# Mutational analysis of a nanobody against a Streptomyces kinase

The target is a serine/threonine protein kinase from Streptomyces.

Target sequence: MGPDPVAVWRDDVEPGLKEESGDYRRIGDIRATTYQGREAADMEWLADVNGTRLRTFGRGFLIGEGRSFSLRWATPAQDWNDAANQEALDTFLSTFRQASD

Starting nanobody (VHH), numbered sequentially along the chain: DVQLVESGGGLVQPGGSLRLSCAASGFTFSDYAMGWFRQAPGKEREFIGAIGGPLIALYYADSEQGRFTISRDNSKNTLYLQMNSLRPEDTAVYYCAKDSEKGPGFDFLDDFDYWGQGTLVTVSS

Predicted structure:
């Protein structure tokens, strides 16, 4: 069985976030999804980073041969719901391209 | 003149941690995405990850497996790489790089136009 993107977030990434970030809190569940035809999973969280409370959306996705990448979008939590921020996040996710191999 | 100067490298034991810094000057730092790369002896340069300009967009290769964290402090024009649980395989020269385009995020991983001189990290007992 290849890597499970949900398990990567839960078992490989989240423990590090809890150790390195202040007042870490996950928002909701880690959610399986599909990204550009690839198995993916999303996680959102709040954490204090360098004196700023950030809300982060993360998408991890498989790129084949047991490898994965993650994209993360962090904004000061008070600005998360601003229309400009949500539009920029949507643009980031829709226009990201993996470097050619 | 764009300048990127990496620091914080050195000799560290396996399992140890290091925090690398990249001091930037000569451009409006907060407008540009920044990236970290490394090059081990005899190998091609390897992408580690990147962090966006005005809004914090992060992109990581899975080779770090949650051990590395990229951050920036726009008030100090400084990019950071926190490396934990270091292994001998992490021995390399580490470079920071500046994206060629302004924006809240980035479109391409390979579109970096300026590079630092690098800082050596050696992981050995």
């Amino acid at each position: 069985m290849g890597p499970d993107p949900v398990a990567v977030w839960r078992d490989d990434v989240e423990p590090g976030l809890k150790e390195e970030s202040g007042d870490y809190r996950r928002i909701g569940d880690i959610r399986a999804t599909t990204y550009q035809g690839r198995e993916a999973a999303d996680m959102e969280w709040l954490a204090d980073v360098n004196g700023t409370r950030l809300r982060t959306f993360g998408r991890g996705f498989l790129i084949g041969e047991g490898r994965s990448f993650s994209l993360r979008w962090a904004t000061p939590a008070q600005d998360w719901n601003d229309a400009a921020n949500q539009e920029a996040l949507d643009t980031f996710l829709s226009t990201f391209r993996q470097a050619s191999d | 003149d764009v300048q990127l100067v990496e620091s914080g490298g050195g000799l560290v034991q396996p399992g140890g941690s290091l925090r690398l810094s990249c001091a930037a000057s000569g451009f409006t730092f907060s407008d540009y995405a920044m990236g970290w790369f490394r090059q081990a002896p005899g190998k091609e340069r390897e992408f580690i990850g990147a962090i966006g300009g005005p809004l914090i967009a992060l992109y990581y290769a899975d080779s770090e497996q949650g051990r590395f964290t990229i951050s920036r402090d726009n008030s100090k024009n400084t990019l950071y790489l926190q490396m934990n649980s270091l292994r001998p395989e992490d021995t390399a020269v580490y470079y920071c790089a500046k994206d060629s385009e302004k924006g809240p995020g980035f479109d391409f991983l390979d579109d970096f136009d300026y590079w630092g001189q690098g800082t050596l990290v050696t992981v050995s007992s």

All structures and binding effects here are model predictions, and experiments might show something different.

## The CDR2 loop

Round 1 makes the mutations L58P and Y59F in the binder's CDR2. The predicted effect on binding is unfavorable, and the starting design remains the running best. Neither design has a reliable placement on the target, so contacts cannot explain the loss. Proline removes a backbone hydrogen-bond donor and phenylalanine removes a hydroxyl, but their effects are not separated.

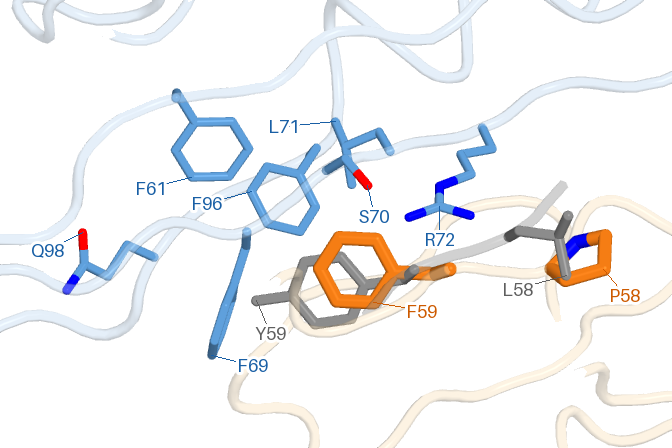
Y59F and L58P near target F69, L71, R72 and F96, with old side chains in gray, new ones in orange and target residues in blue. Dashes in these pictures mark polar contacts in a single prediction; some don't hold up in repeat predictions, and the text doesn't count them.

Round 2 tries L58R alone. Placed in the running best, it seems unfavorable to predicted binding and is dropped. A long, positively charged side chain replaces a hydrophobic one, but the binding mode stays uncertain and offers no structural explanation.

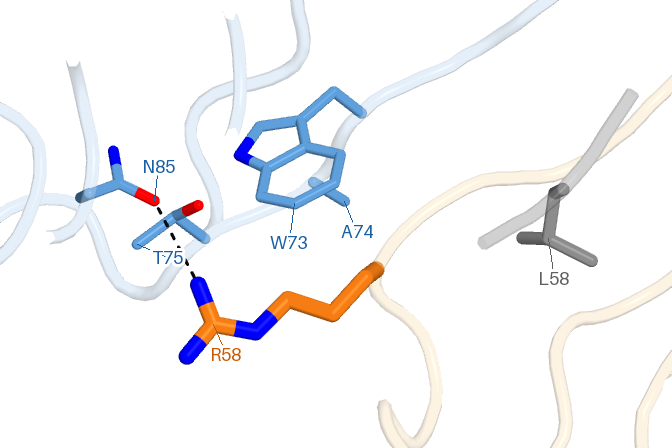
L58R near target W73, A74 and T75, with the old binder laid onto the new pose.

Round 3 assesses L55M with Y59V, both in CDR2; the binder is predicted to perform like the running best, and neither mutation is kept. M55 finds no consistent partner, while V59 rests against target L71 and F96. These hydrophobic residues are plausible neighbors for valine, although the starting design has no dependable contacts for comparison.

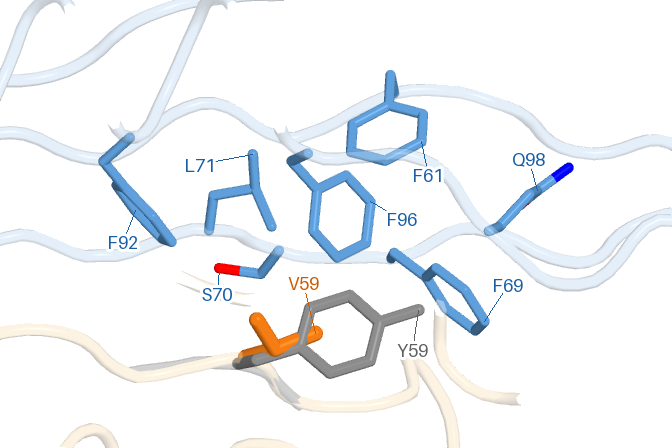
Y59V among target F69, L71, F92 and F96.

Round 4 introduces L58F, which leaves predicted affinity about as it is and is not retained. The complex remains poorly defined whether this position holds leucine or a larger aromatic ring.

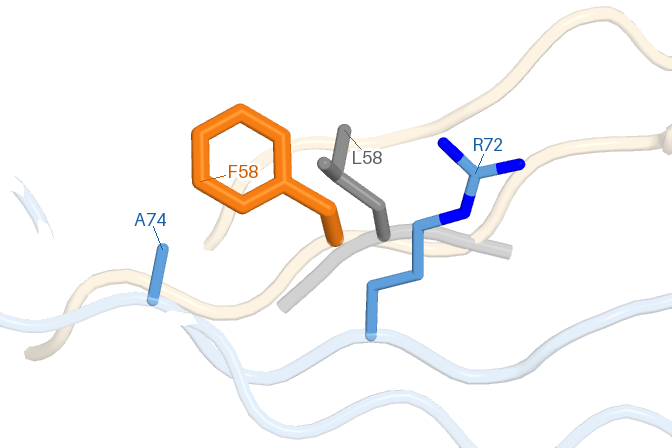
L58F beside target R72 and A74.

## CDR2 positions 55 and 58, and the CDR3 loop

Round 5 pairs L55I with the CDR3 mutation D107I: a probable impairment of modelled binding. The first moves a side-chain branch closer to the backbone, and the second trades a negative charge for a hydrophobic group. No trustworthy pose emerges to account for the result, and both are discarded.

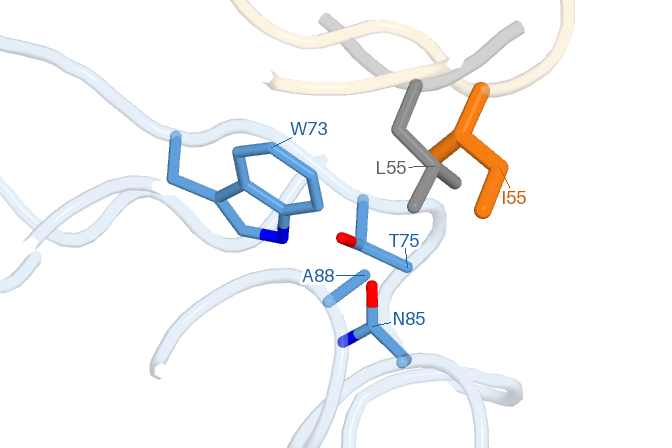
L55I near target W73, T75, N85 and A88.

Round 6 combines L58Q and D107N. The prediction is essentially no effect on binding, so the starting design stays. Both positions now carry neutral, polar amides, and the binder still has no settled position on the target.

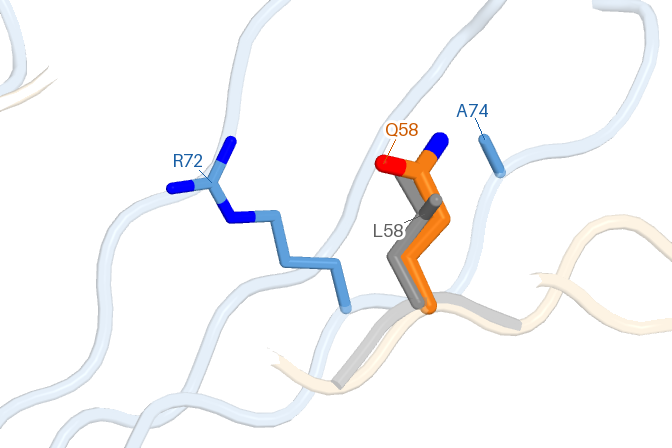
L58Q beside target R72 and A74.

Round 7 combines L58Q with L55P. In the running best, this pair appears strongly favorable to predicted binding, and both mutations are carried forward. The previously uncertain complex becomes defined: binder Q58 forms a backbone-to-backbone hydrogen bond with R72 in a target strand, and P55 grazes target A74.

Because that bond uses the main chain, it does not show a specific need for glutamine. L58Q gives no gain alongside D107N, which suggests that position 55 matters, perhaps by shaping the loop so that it can meet the strand. Neither mutation is tested alone, however, so the gain belongs to the pair.

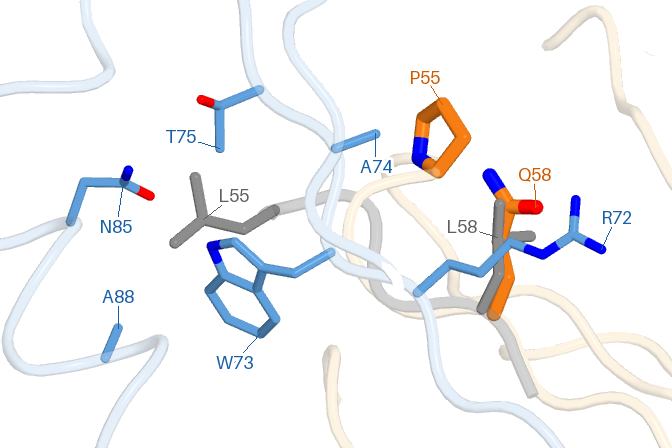
L58Q and L55P along target R72, W73, A74 and T75.

Round 8 assesses P55G with the CDR3 mutation F106V; the binder is predicted to outperform the running best by a wide margin and replaces it. G55 keeps the faint contact that proline makes with target A74. In CDR3, F106 only brushes target F96, and the smaller V106 brushes both F96 and R97.

These small contact changes do not explain so large a gain. Glycine may let CDR2 turn with less strain, or valine may fit more easily than a phenyl ring, but the round cannot distinguish these possibilities.

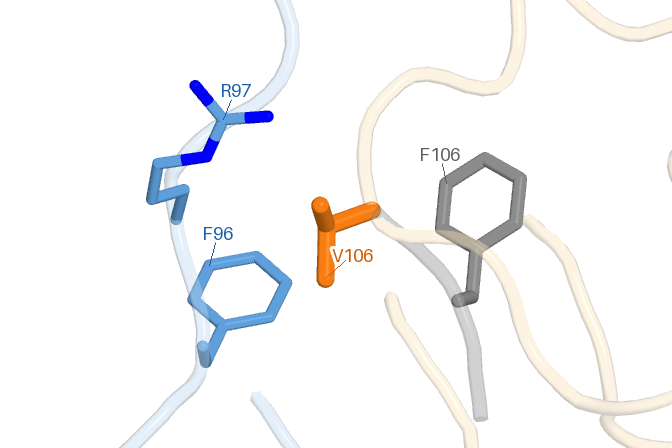
F106V beside target F96 and R97.

## CDR2 and CDR3 around the target's strand and aromatic residues

Round 9 introduces A57Y in CDR2 and D107M in CDR3, which greatly weaken predicted affinity and are rejected. Binder A57 sits against target W73 and F92, and tyrosine keeps those partners. D107 has no persistent contact, whereas M107 lightly meets target F96 and R97. Meanwhile, binder Q58 loses its packing against target R72. One reading is that the aromatic pair leaves room for a methyl group, while a ring displaces the neighboring residue, though D107M may also contribute.

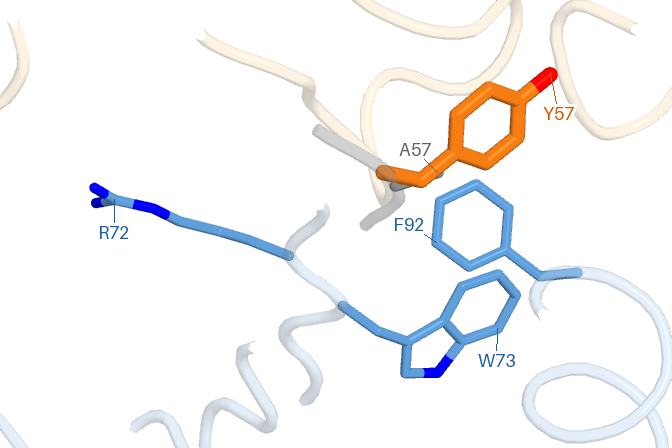
A57Y with target R72, W73 and F92.

Round 10 tests Q58D with the CDR3 mutation L109W: a probable large impairment of computed binding, so neither is kept. Beforehand, Q58 both lies against target R72 and bonds to its backbone, while L109 has no regular partner. Afterward, the binder can no longer be placed reliably. Aspartate might be expected to attract the target arginine, but it is short and generally a poor strand former. The bulk of tryptophan is another possible cause of the loss.

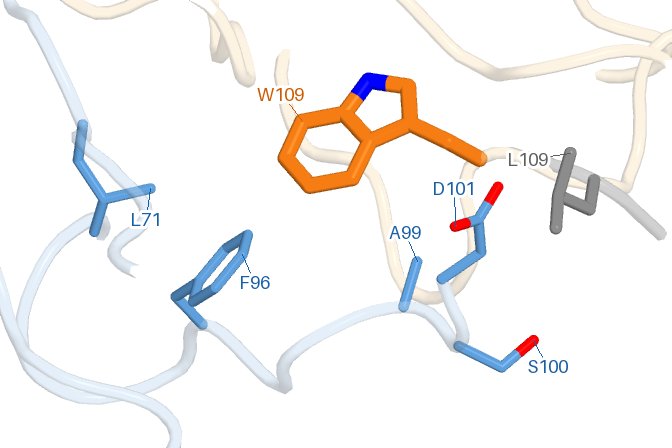
L109W near target L71, F96 and A99, with the variant laid onto the earlier design's pose.

Round 11 makes I56M in CDR2 and F108M in CDR3. There is no appreciable predicted effect, and the running best is unchanged. Like isoleucine, M56 packs against target W73 and T75 and makes a backbone hydrogen bond with A74, against which it now also packs.

F108 only skims target A99, whereas M108 lies against target F69, F96 and Q98 and bonds backbone to backbone with R97. Binder D107 also gains contact with target F96. The broader interface brings no advantage, possibly because ordering flexible methionines has a cost.

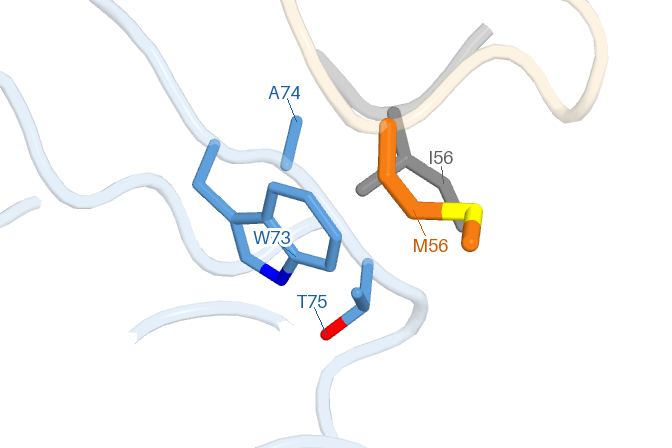
I56M with target W73, A74 and T75.

Round 12 places F108Y in the running best, where it seems inconsequential for predicted binding and is not adopted. The marginal contact of F108 with target A99 disappears, and tyrosine establishes no lasting replacement. This is consistent with a ring that contributes little to the interface, with or without a hydroxyl.

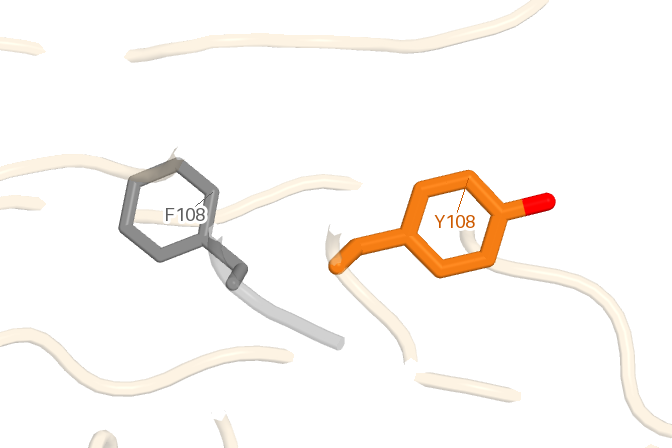
F108Y, with no target residue close enough to be drawn.

Round 13 assesses Y59P with D107G; the binder is predicted to fall far short of the running best, and both are dropped. Y59 covers a hydrophobic patch formed by target F69, L71 and F96, whereas P59 meets target F92 instead. G107 lightly contacts target F96 and R97, where aspartate has no stable partner.

The pose also shifts. Binder F47 gains packing against target F69, and binder L109 against target F96, but binder Q58 and Q82 lose theirs against target R72 and E20, respectively. Proline plausibly distorts the extended CDR2 backbone while giving up the patch, although added flexibility from G107 cannot be excluded as a cause.

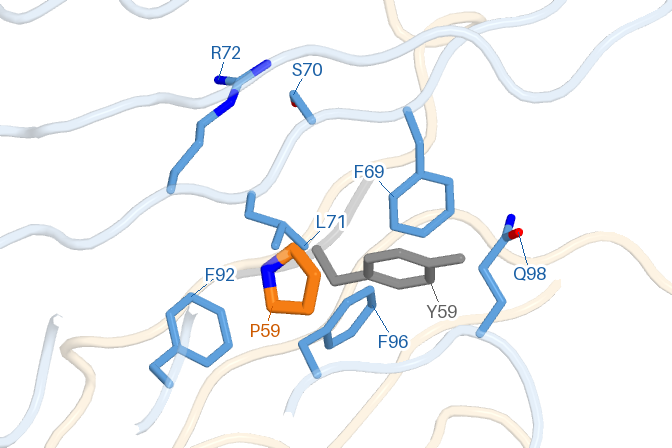
Y59P among target F69, L71, F92 and F96.

## Side chains along target residues 69 to 75

Round 14 introduces Q58Y and V106Q, which sharply weaken predicted affinity and are not retained. Y58 preserves the backbone bond and packing with target R72 and also reaches A74. Q106 exchanges valine's slight contacts with target F96 and R97 for a backbone hydrogen bond with R97. Elsewhere, binder framework residue Q82 loses its packing against target E20. The local contacts do not explain the decline, though the distant loss may indicate a poorer overall fit.

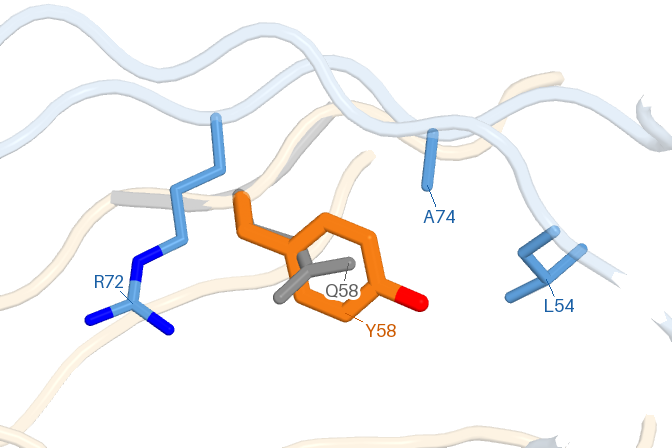
Q58Y near target L54, R72 and A74.

Round 15 tests I56V alone: a probable improvement in modelled binding, which makes it the new running best. V56 retains isoleucine's packing against target W73 and T75 and its backbone bond with A74. The gain belongs to this mutation, but the unchanged contacts do not reveal why. Valine keeps the β-branching that suits a strand and is one carbon smaller, so it may fit more comfortably than isoleucine or the longer methionine.

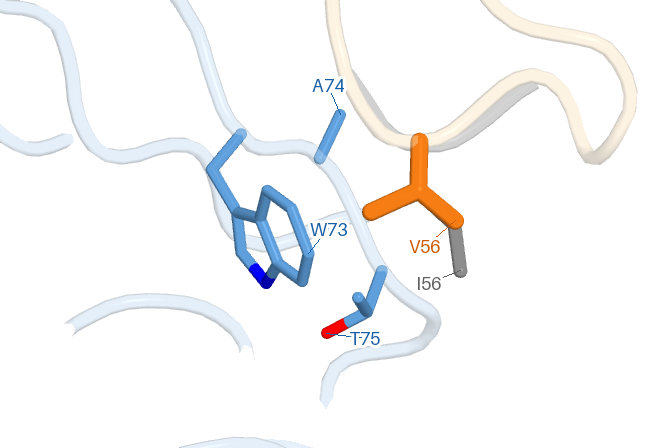
I56V with target W73, A74 and T75.

Round 16 combines Y59I and F108I. The predicted effect is negligible, and neither is carried forward. I59 contacts target F69, L71 and F96 just as tyrosine does, suggesting that an aliphatic side chain can also serve this patch. I108 packs against target F69 and Q98, replacing phenylalanine's glancing contacts with R97 and A99, and binder N84 gains a hydrogen bond to target E20. As in round 11, closer packing at position 108 comes without a net benefit.

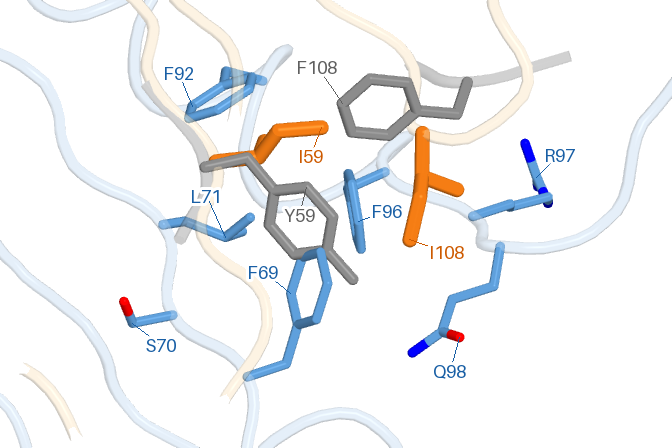
Y59I and F108I near target F69, L71, F96 and Q98.

## The complete interface

The overall best design is that of round 15, which carries L55G, I56V, L58Q and F106V. It is predicted to bind far better than the starting design, and its interface is modelled with confidence.

Final sequence: DVQLVESGGGLVQPGGSLRLSCAASGFTFSDYAMGWFRQAPGKEREFIGAIGGPGVAQYYADSEQGRFTISRDNSKNTLYLQMNSLRPEDTAVYYCAKDSEKGPGVDFLDDFDYWGQGTLVTVSS

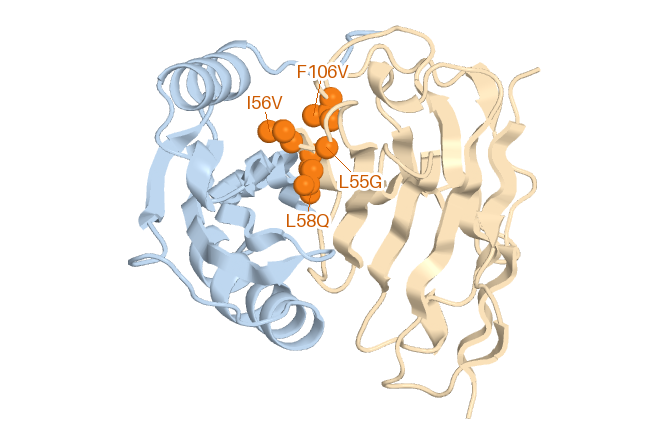
The whole final complex, with the target in pale blue, the binder in pale orange and the side chains that differ from the start as orange spheres.

The predictions favor a binder that lays CDR2 and the adjoining framework alongside a target strand. Binder V56, Q58, Y60 and D62 make backbone hydrogen bonds with target A74, R72, S70 and S68, respectively. Side chains reinforce this pairing: Q58 and Y60 lie against target R72, and A61 against target F69. Farther out, binder R19 hydrogen-bonds to target N50, and binder Q82 rests on target E20.

Within CDR2, the favored side chains are a compact, branched valine at 56 against target W73 and T75, a small alanine at 57 against target W73 and F92, and a neutral glutamine at 58. Position 59 appears to need hydrophobic surface, from tyrosine or isoleucine, for target F69, L71 and F96. Glycine at 55 and valine at 106 are favored as a pair, with V106 meeting target F92 in the final model.

The predictions argue against proline at 58 or 59, a bulky ring at 57, and arginine, aspartate or tyrosine at 58, although all except arginine are tested only alongside another mutation. Extra CDR3 contacts bring no evident gain in the combinations tried, so the predictions favor preserving the strand pairing and the close fit of the side chains along it.